Notes on a minibinder for a polyketide cyclase

The target is a polyketide cyclase from Pseudomonadota; the sequence used may be a single domain of it.

Target sequence: MKNLSMLLSLMVIFAVQVDAAPSKAEAEVATAFAKYFQARTDQDYKTVVALESASGTLNTNSDGSFHKSLNKQSEADWKASTLGGTLTTYHPDFTELADGVVHVRFYYEGVIVTPNVTRDYRTRASMNWVKEGGQWVAKTMHFSAANFGDVTVTQPTDF

Starting binder sequence: MSKWKLIKKRSKFKHEHKGKTVRYRAVLYANEDGNVAIVPRDSSKDYAEAFIYDKNAKLIFKKKIYNEDDLKEVEEKFGIDLSEVKLDE

Every structure and every binding effect described here is computed from models, not measured, so each should be read as a prediction.

The first mutant carries two mutations, H17Y and V22I, on neighboring strands of the binder. In the starting design, which is the current lead, H17 on strand 1 packs against the target's H91, and V22 on strand 2 packs against the target's Y90. The calculation ranks the mutant about level with the lead, so the lead stays as it is. Y17 still rests on H91, while I22 makes only slight contact with Y90 and H91. Both mutations keep the general character of the side chain, aromatic for aromatic and aliphatic for aliphatic, which may be why so little changes.

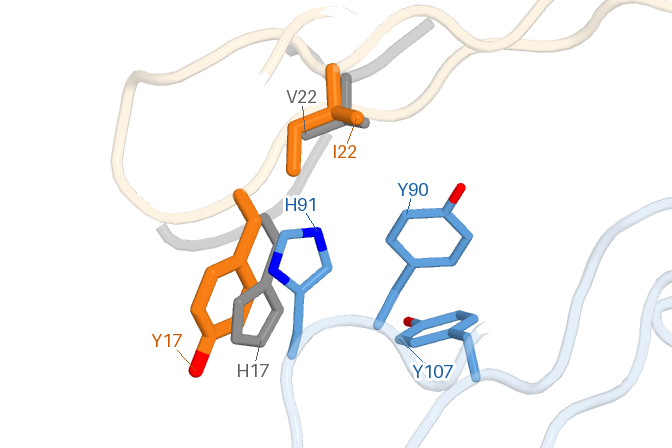
Close-up of H17Y and V22I beside target residues Y90, H91 and Y107, with old side chains gray, new ones orange and target residues blue. These views use one predicted model apiece and draw its polar contacts as dashes; a bond that most other predictions lack is treated as absent in the text.

The next mutant combines P40H, on strand 3, with S44L, in the loop that follows. P40 packs against the target's T86, and S44 has no lasting contact with the target. This pair ranks better in silico and becomes the current lead. H40 keeps the packing on T86, and L44 now covers the target's Y90. Elsewhere, the binder's H15 gains an H-bond to H91, while F13 gives up its packing on G110 and I38 its packing on V113. A likely reason is that a greasy leucine can cover an aromatic ring where a small, polar serine cannot, though the two mutations are not separated and P40H may contribute too.

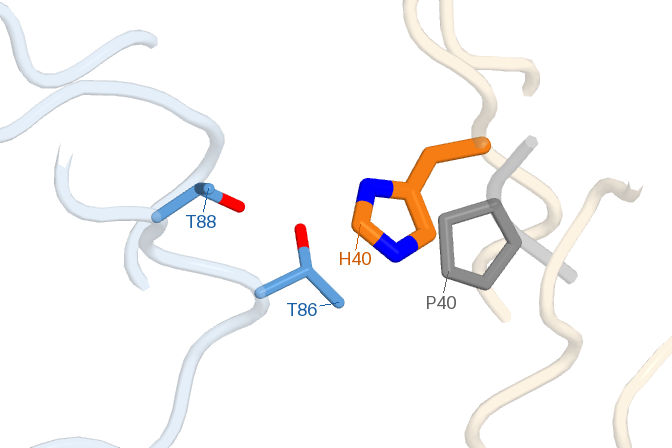
Close-up of P40H beside target residues T86 and T88.

With H40 and L44 in place, the next mutant tests D42P and L59H. D42, at the end of strand 3, H-bonds to the target's Y90 and packs on it. L59, in a loop, packs on the target's D42 and Q43, and its backbone H-bonds to Q43. The calculation strongly disfavors this mutant, and the lead is kept. The model no longer places the binder with any confidence, so there are no new contacts to interpret. Proline has no polar side chain to replace the aspartate's H-bond, which may be part of the problem, but the result cannot be divided between the two positions.

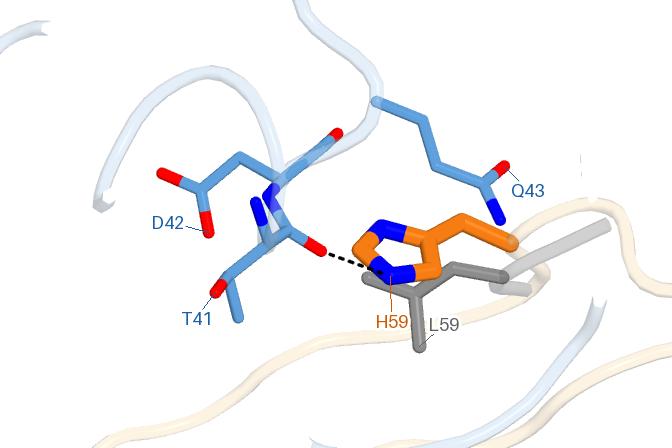
Close-up of L59H beside target residues T41, D42 and Q43.

H40Q and Y53Q come together in the following mutant. H40 packs on the target's T86. Y53, on strand 4, packs on G84, G85 and V113, and its side chain H-bonds to the backbone of G85. The mutant performs on a par with the current lead in silico, and the lead does not change. Q40 now H-bonds to T86, and Q53 keeps both the H-bond to the backbone of G85 and some packing on that glycine, though it leaves G84 and V113. I38 picks up G85 but loses T86, Y24 loses its H-bond to T86, and A57 no longer packs on V113. Glutamine is polar enough to keep H-bonds at both sites, which may offset the lost packing.

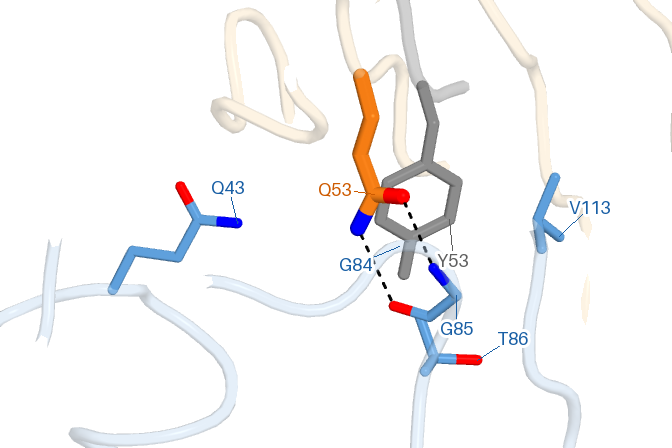
Close-up of Y53Q beside target residues Q43, G84, G85, T86 and V113.

Charged positions are the subject of the next mutant, E16K with D42E. E16, on strand 1, only grazes the target's Y107, whereas D42 both H-bonds to Y90 and packs on it. The pair underperforms the current lead in silico and is not carried forward. K16 has no lasting contact, E42 is left with a slight touch on Y90, and L44 also loses its packing there. Glutamate has the same charge as aspartate but a longer side chain, so length may matter at position 42; the share due to E16K is unknown.

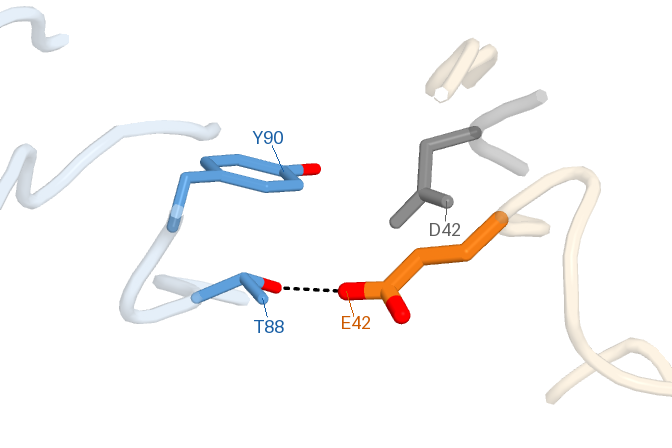
Close-up of D42E beside target residues T88 and Y90.

The next mutant joins F13L, on strand 1, to K45Y, in the loop after strand 3. In the current lead F13 packs on the target's Y90, E109 and R122, and K45 lightly touches T88. The combination is predicted to destabilize the complex, and the lead stands. L13 keeps only a faint contact with E109, Y45 has no lasting contact, and S11 loses its H-bond to the target's D120. Leucine is smaller than phenylalanine and has no ring, which probably explains the thinner contact at position 13, although K45Y may also play a part in the ranking.

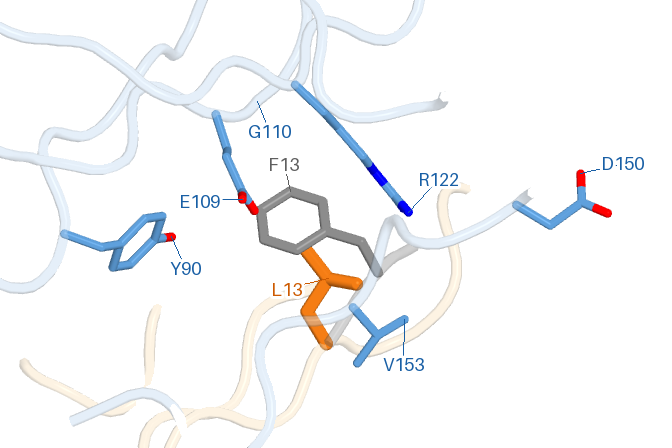
Close-up of F13L beside target residues Y90, E109, G110, R122, D150 and V153.

Y24L and Y53I together replace two tyrosines with aliphatic residues. Y24, on strand 2, H-bonds to the target's T86 and packs on G110. Y53 packs on G84, G85 and V113 and H-bonds to the backbone of G85. This mutant ranks far worse, and the lead is unchanged. The binder again has no reliable placement in the model, so its contacts cannot be compared. Neither leucine nor isoleucine has a side chain that can H-bond, so both tyrosine H-bonds would have to go; which loss matters more is not shown.

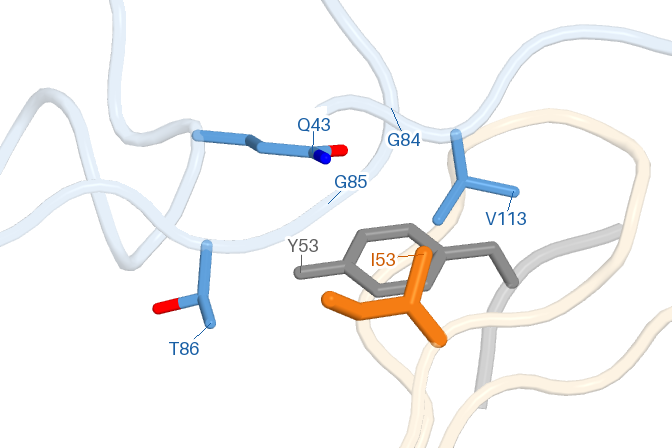
Close-up of Y53I beside target residues Q43, G84, G85, T86 and V113.

The next mutant pairs F13Y with F51L. F13 packs on Y90, E109 and R122 of the target, and F51, on strand 4, packs on T41 and T86. The calculation disfavors the pair, leaving the lead in place. Y13 still packs on E109 and R122, and its side chain gains an H-bond to the backbone of G110, but its packing on Y90 is gone. L51 only brushes T86. The loss of an aromatic ring at position 51 is a plausible contributor, but this mutant alone cannot separate it from F13Y.

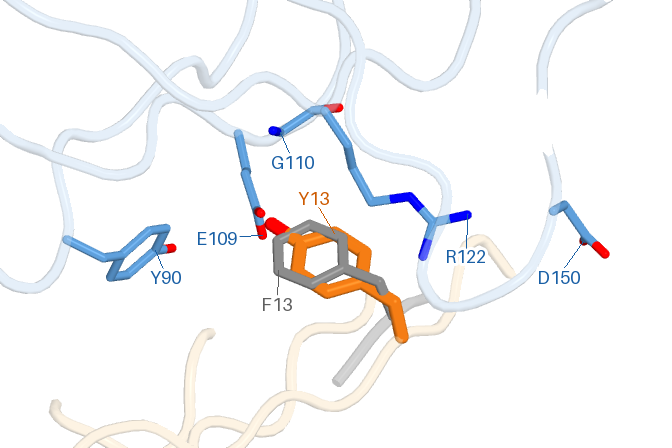
Close-up of F13Y beside target residues Y90, E109, G110, R122 and D150.

L44A and K58E follow, both in loops. L44 packs on the target's Y90, and K58 lightly touches Q43. The mutant ranks worse than the current lead and is set aside. E58 forms a salt bridge with the target's K79, as opposite charges can, and F13 regains G110. Against that, A44 has no lasting contact, D42 loses its H-bond to Y90, and L59 stops packing on Q43. Alanine is probably too small to cover Y90 as leucine does, and the new salt bridge does not make up for the combined losses.

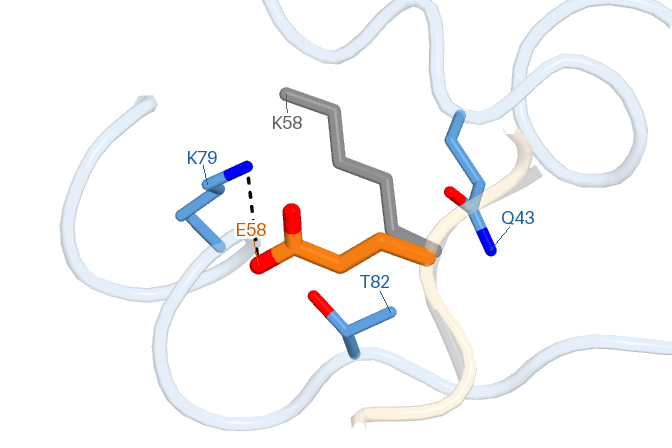
Close-up of K58E beside target residues Q43, K79 and T82.

K9S is a single mutation in a loop near the start of the binder, where K9 has no lasting contact with the target. It ranks about even with the current lead, which remains. S9 has no lasting contact either, so the removal of a positive charge here appears to matter little.

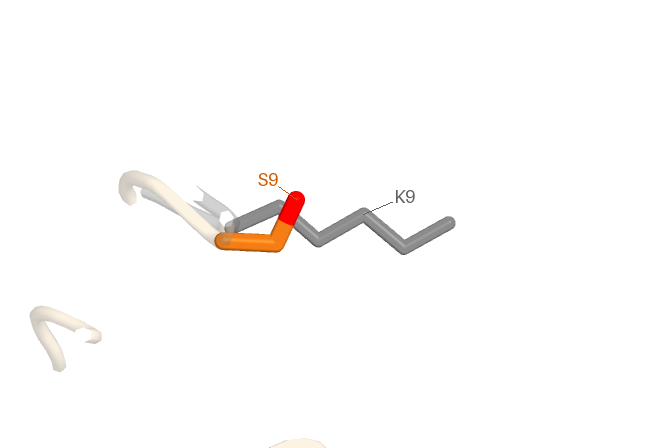
Close-up of K9S, with no target residue close enough to be drawn.

L28R is another single mutation, on strand 2, where L28 packs on the target's V111 and T118. It outperforms the current lead in silico and becomes the new one. R28 still packs on V111 and now H-bonds to T118. F13 gains packing on G110 and D120 but leaves Y90, the backbone of K14 gains an H-bond to R122, and the salt bridge between K8 and the target's D120 is lost. The likely advantage is that arginine has a long side chain that can pack along its length and also H-bond, which leucine cannot do.

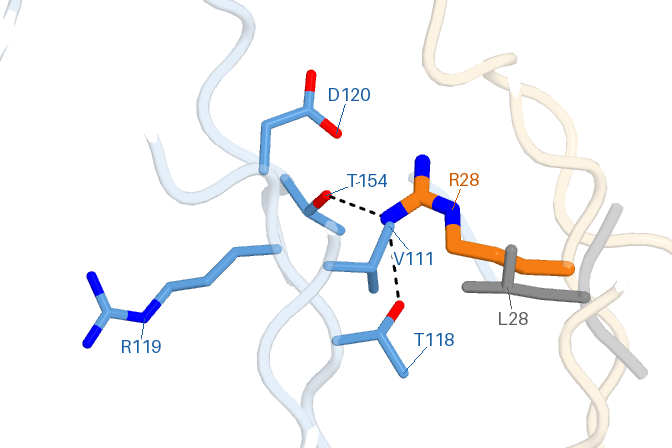
Close-up of L28R beside target residues V111, T118, R119, D120 and T154.

With R28 in the lead, F13Y is now tested alone. F13 packs on the target's E109, G110, D120 and R122. The mutation is predicted to destabilize the complex, so F13 is kept. Y13 packs on E109 and R122 and its side chain H-bonds to the backbone of G110, but it no longer packs on G110 or D120. The added hydroxyl makes the ring more polar, and the H-bond it brings apparently does not repay the lost packing.

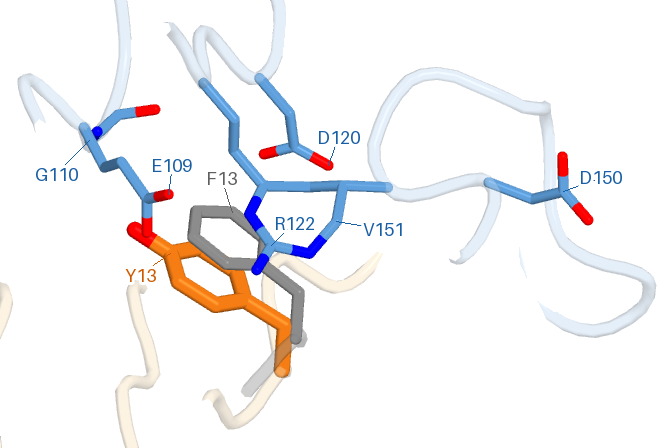
Close-up of F13Y beside target residues E109, G110, D120, R122, D150 and V151.

F51Q, also alone, changes the strand 4 phenylalanine that packs on T41 and T86. The calculation strongly disfavors it, and the lead holds. Q51 has only a slight contact with T86 and none noted with T41. Glutamine is polar and lacks the ring, so it is probably a poor replacement for phenylalanine's broad nonpolar surface.

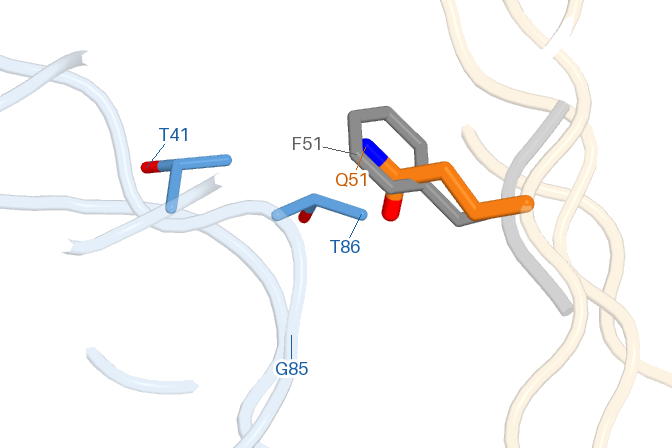
Close-up of F51Q beside target residues T41, G85 and T86.

The next mutant combines F13Y with R28A. F13 packs on E109, G110, D120 and R122, and R28 packs on V111 and H-bonds to T118. The pair ranks worse than the current lead, which stays. Y13 H-bonds to E109 and packs on E109 and R122, while A28 barely reaches T118. I7 gains packing on V117, and K8 recovers its salt bridge with D120. The backbone H-bond from K14 to R122 disappears, as does the packing of V36 on T118 and of A57 on V113. Alanine is too short to replace arginine's contacts, but F13Y is already unfavorable alone, so the cost of R28A remains unclear.

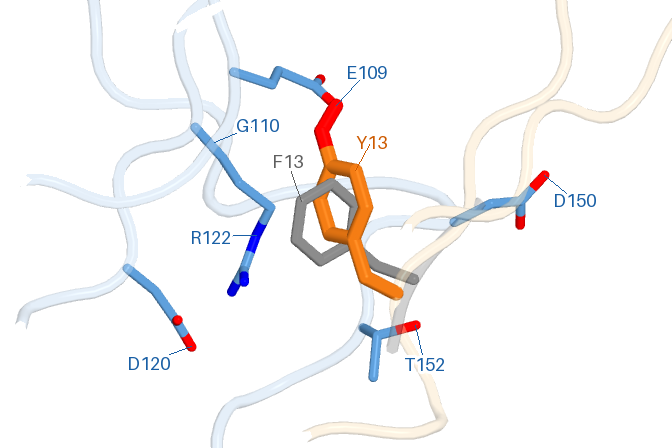
Close-up of F13Y beside target residues E109, G110, D120, R122, D150 and T152.

The mutant after that repeats K9S and adds Y29F on strand 2. Neither K9 nor Y29 has a lasting contact with the target. The ranking is essentially unchanged, and so is the lead. S9 grazes the target's D158, and F29 touches nothing lasting. With so little contact before or after, a neutral result is unsurprising.

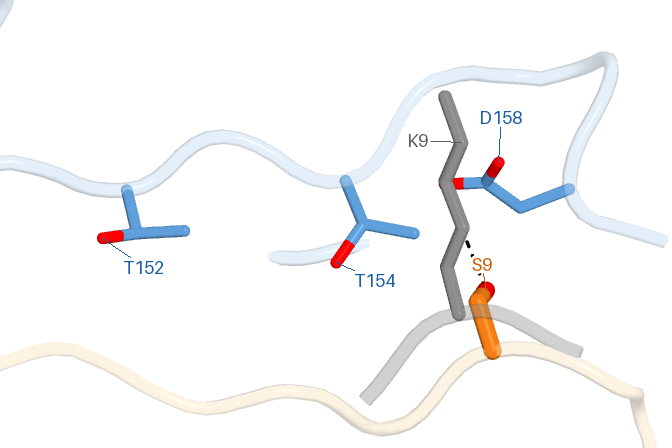
Close-up of K9S beside target residues T152, T154 and D158.

No further mutants follow, so the current lead is the final design: the starting binder with P40H, S44L and L28R. It is predicted to bind far better than the start, and its modelled interface is confident.

Final binder sequence: MSKWKLIKKRSKFKHEHKGKTVRYRAVRYANEDGNVAIVHRDSLKDYAEAFIYDKNAKLIFKKKIYNEDDLKEVEEKFGIDLSEVKLDE

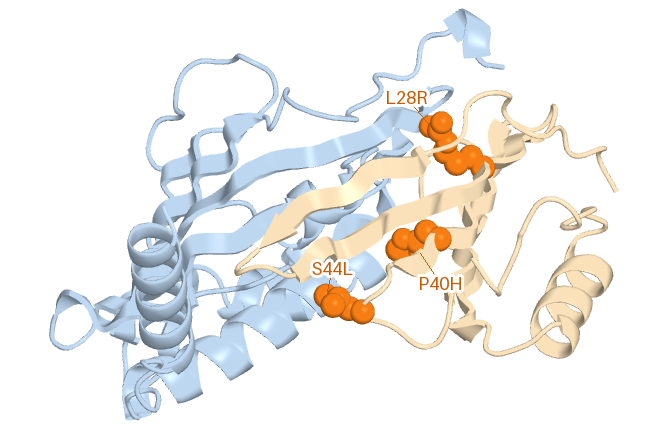
The whole final complex, with the target pale blue, the binder pale orange and the side chains that differ from the start shown as orange spheres.

Taken together, the predictions favor a binder that sets aromatic and aliphatic side chains against this target and adds polar groups where they can H-bond. The clearest evidence comes from mutations made alone. Position 13 favors phenylalanine, packed on E109, G110, D120 and R122; tyrosine is disfavored there even though it gains an H-bond. Leucine at 13 also ranks worse, but only alongside K45Y. Position 51 favors phenylalanine against T41 and T86, and glutamine is strongly disfavored. Position 28 favors a long side chain that can both pack on V111 and H-bond to T118, as arginine does and leucine does not.

Other lessons are less certain because mutations came in pairs. A leucine at 44 that covers Y90 appears useful, and alanine there goes with a worse ranking. Aspartate at 42, H-bonded to Y90, looks worth keeping, since both mutants that replace it rank worse. At 53, a side chain able to H-bond to the backbone of G85 seems sensible: glutamine is tolerated, while the mutant with isoleucine fares far worse. Position 40 accepts histidine or glutamine beside T86.

Loop residue L59 packs on D42 and Q43 of the target, and K62 forms a salt bridge with that same D42. L59 is best left alone until it is tested singly, and K62 is untested. Positions 9 and 29 have little contact and seem free to vary. What to avoid, on these predictions, is trading a well-packed ring for a smaller or more polar side chain, or counting on one new H-bond or salt bridge to pay for lost packing.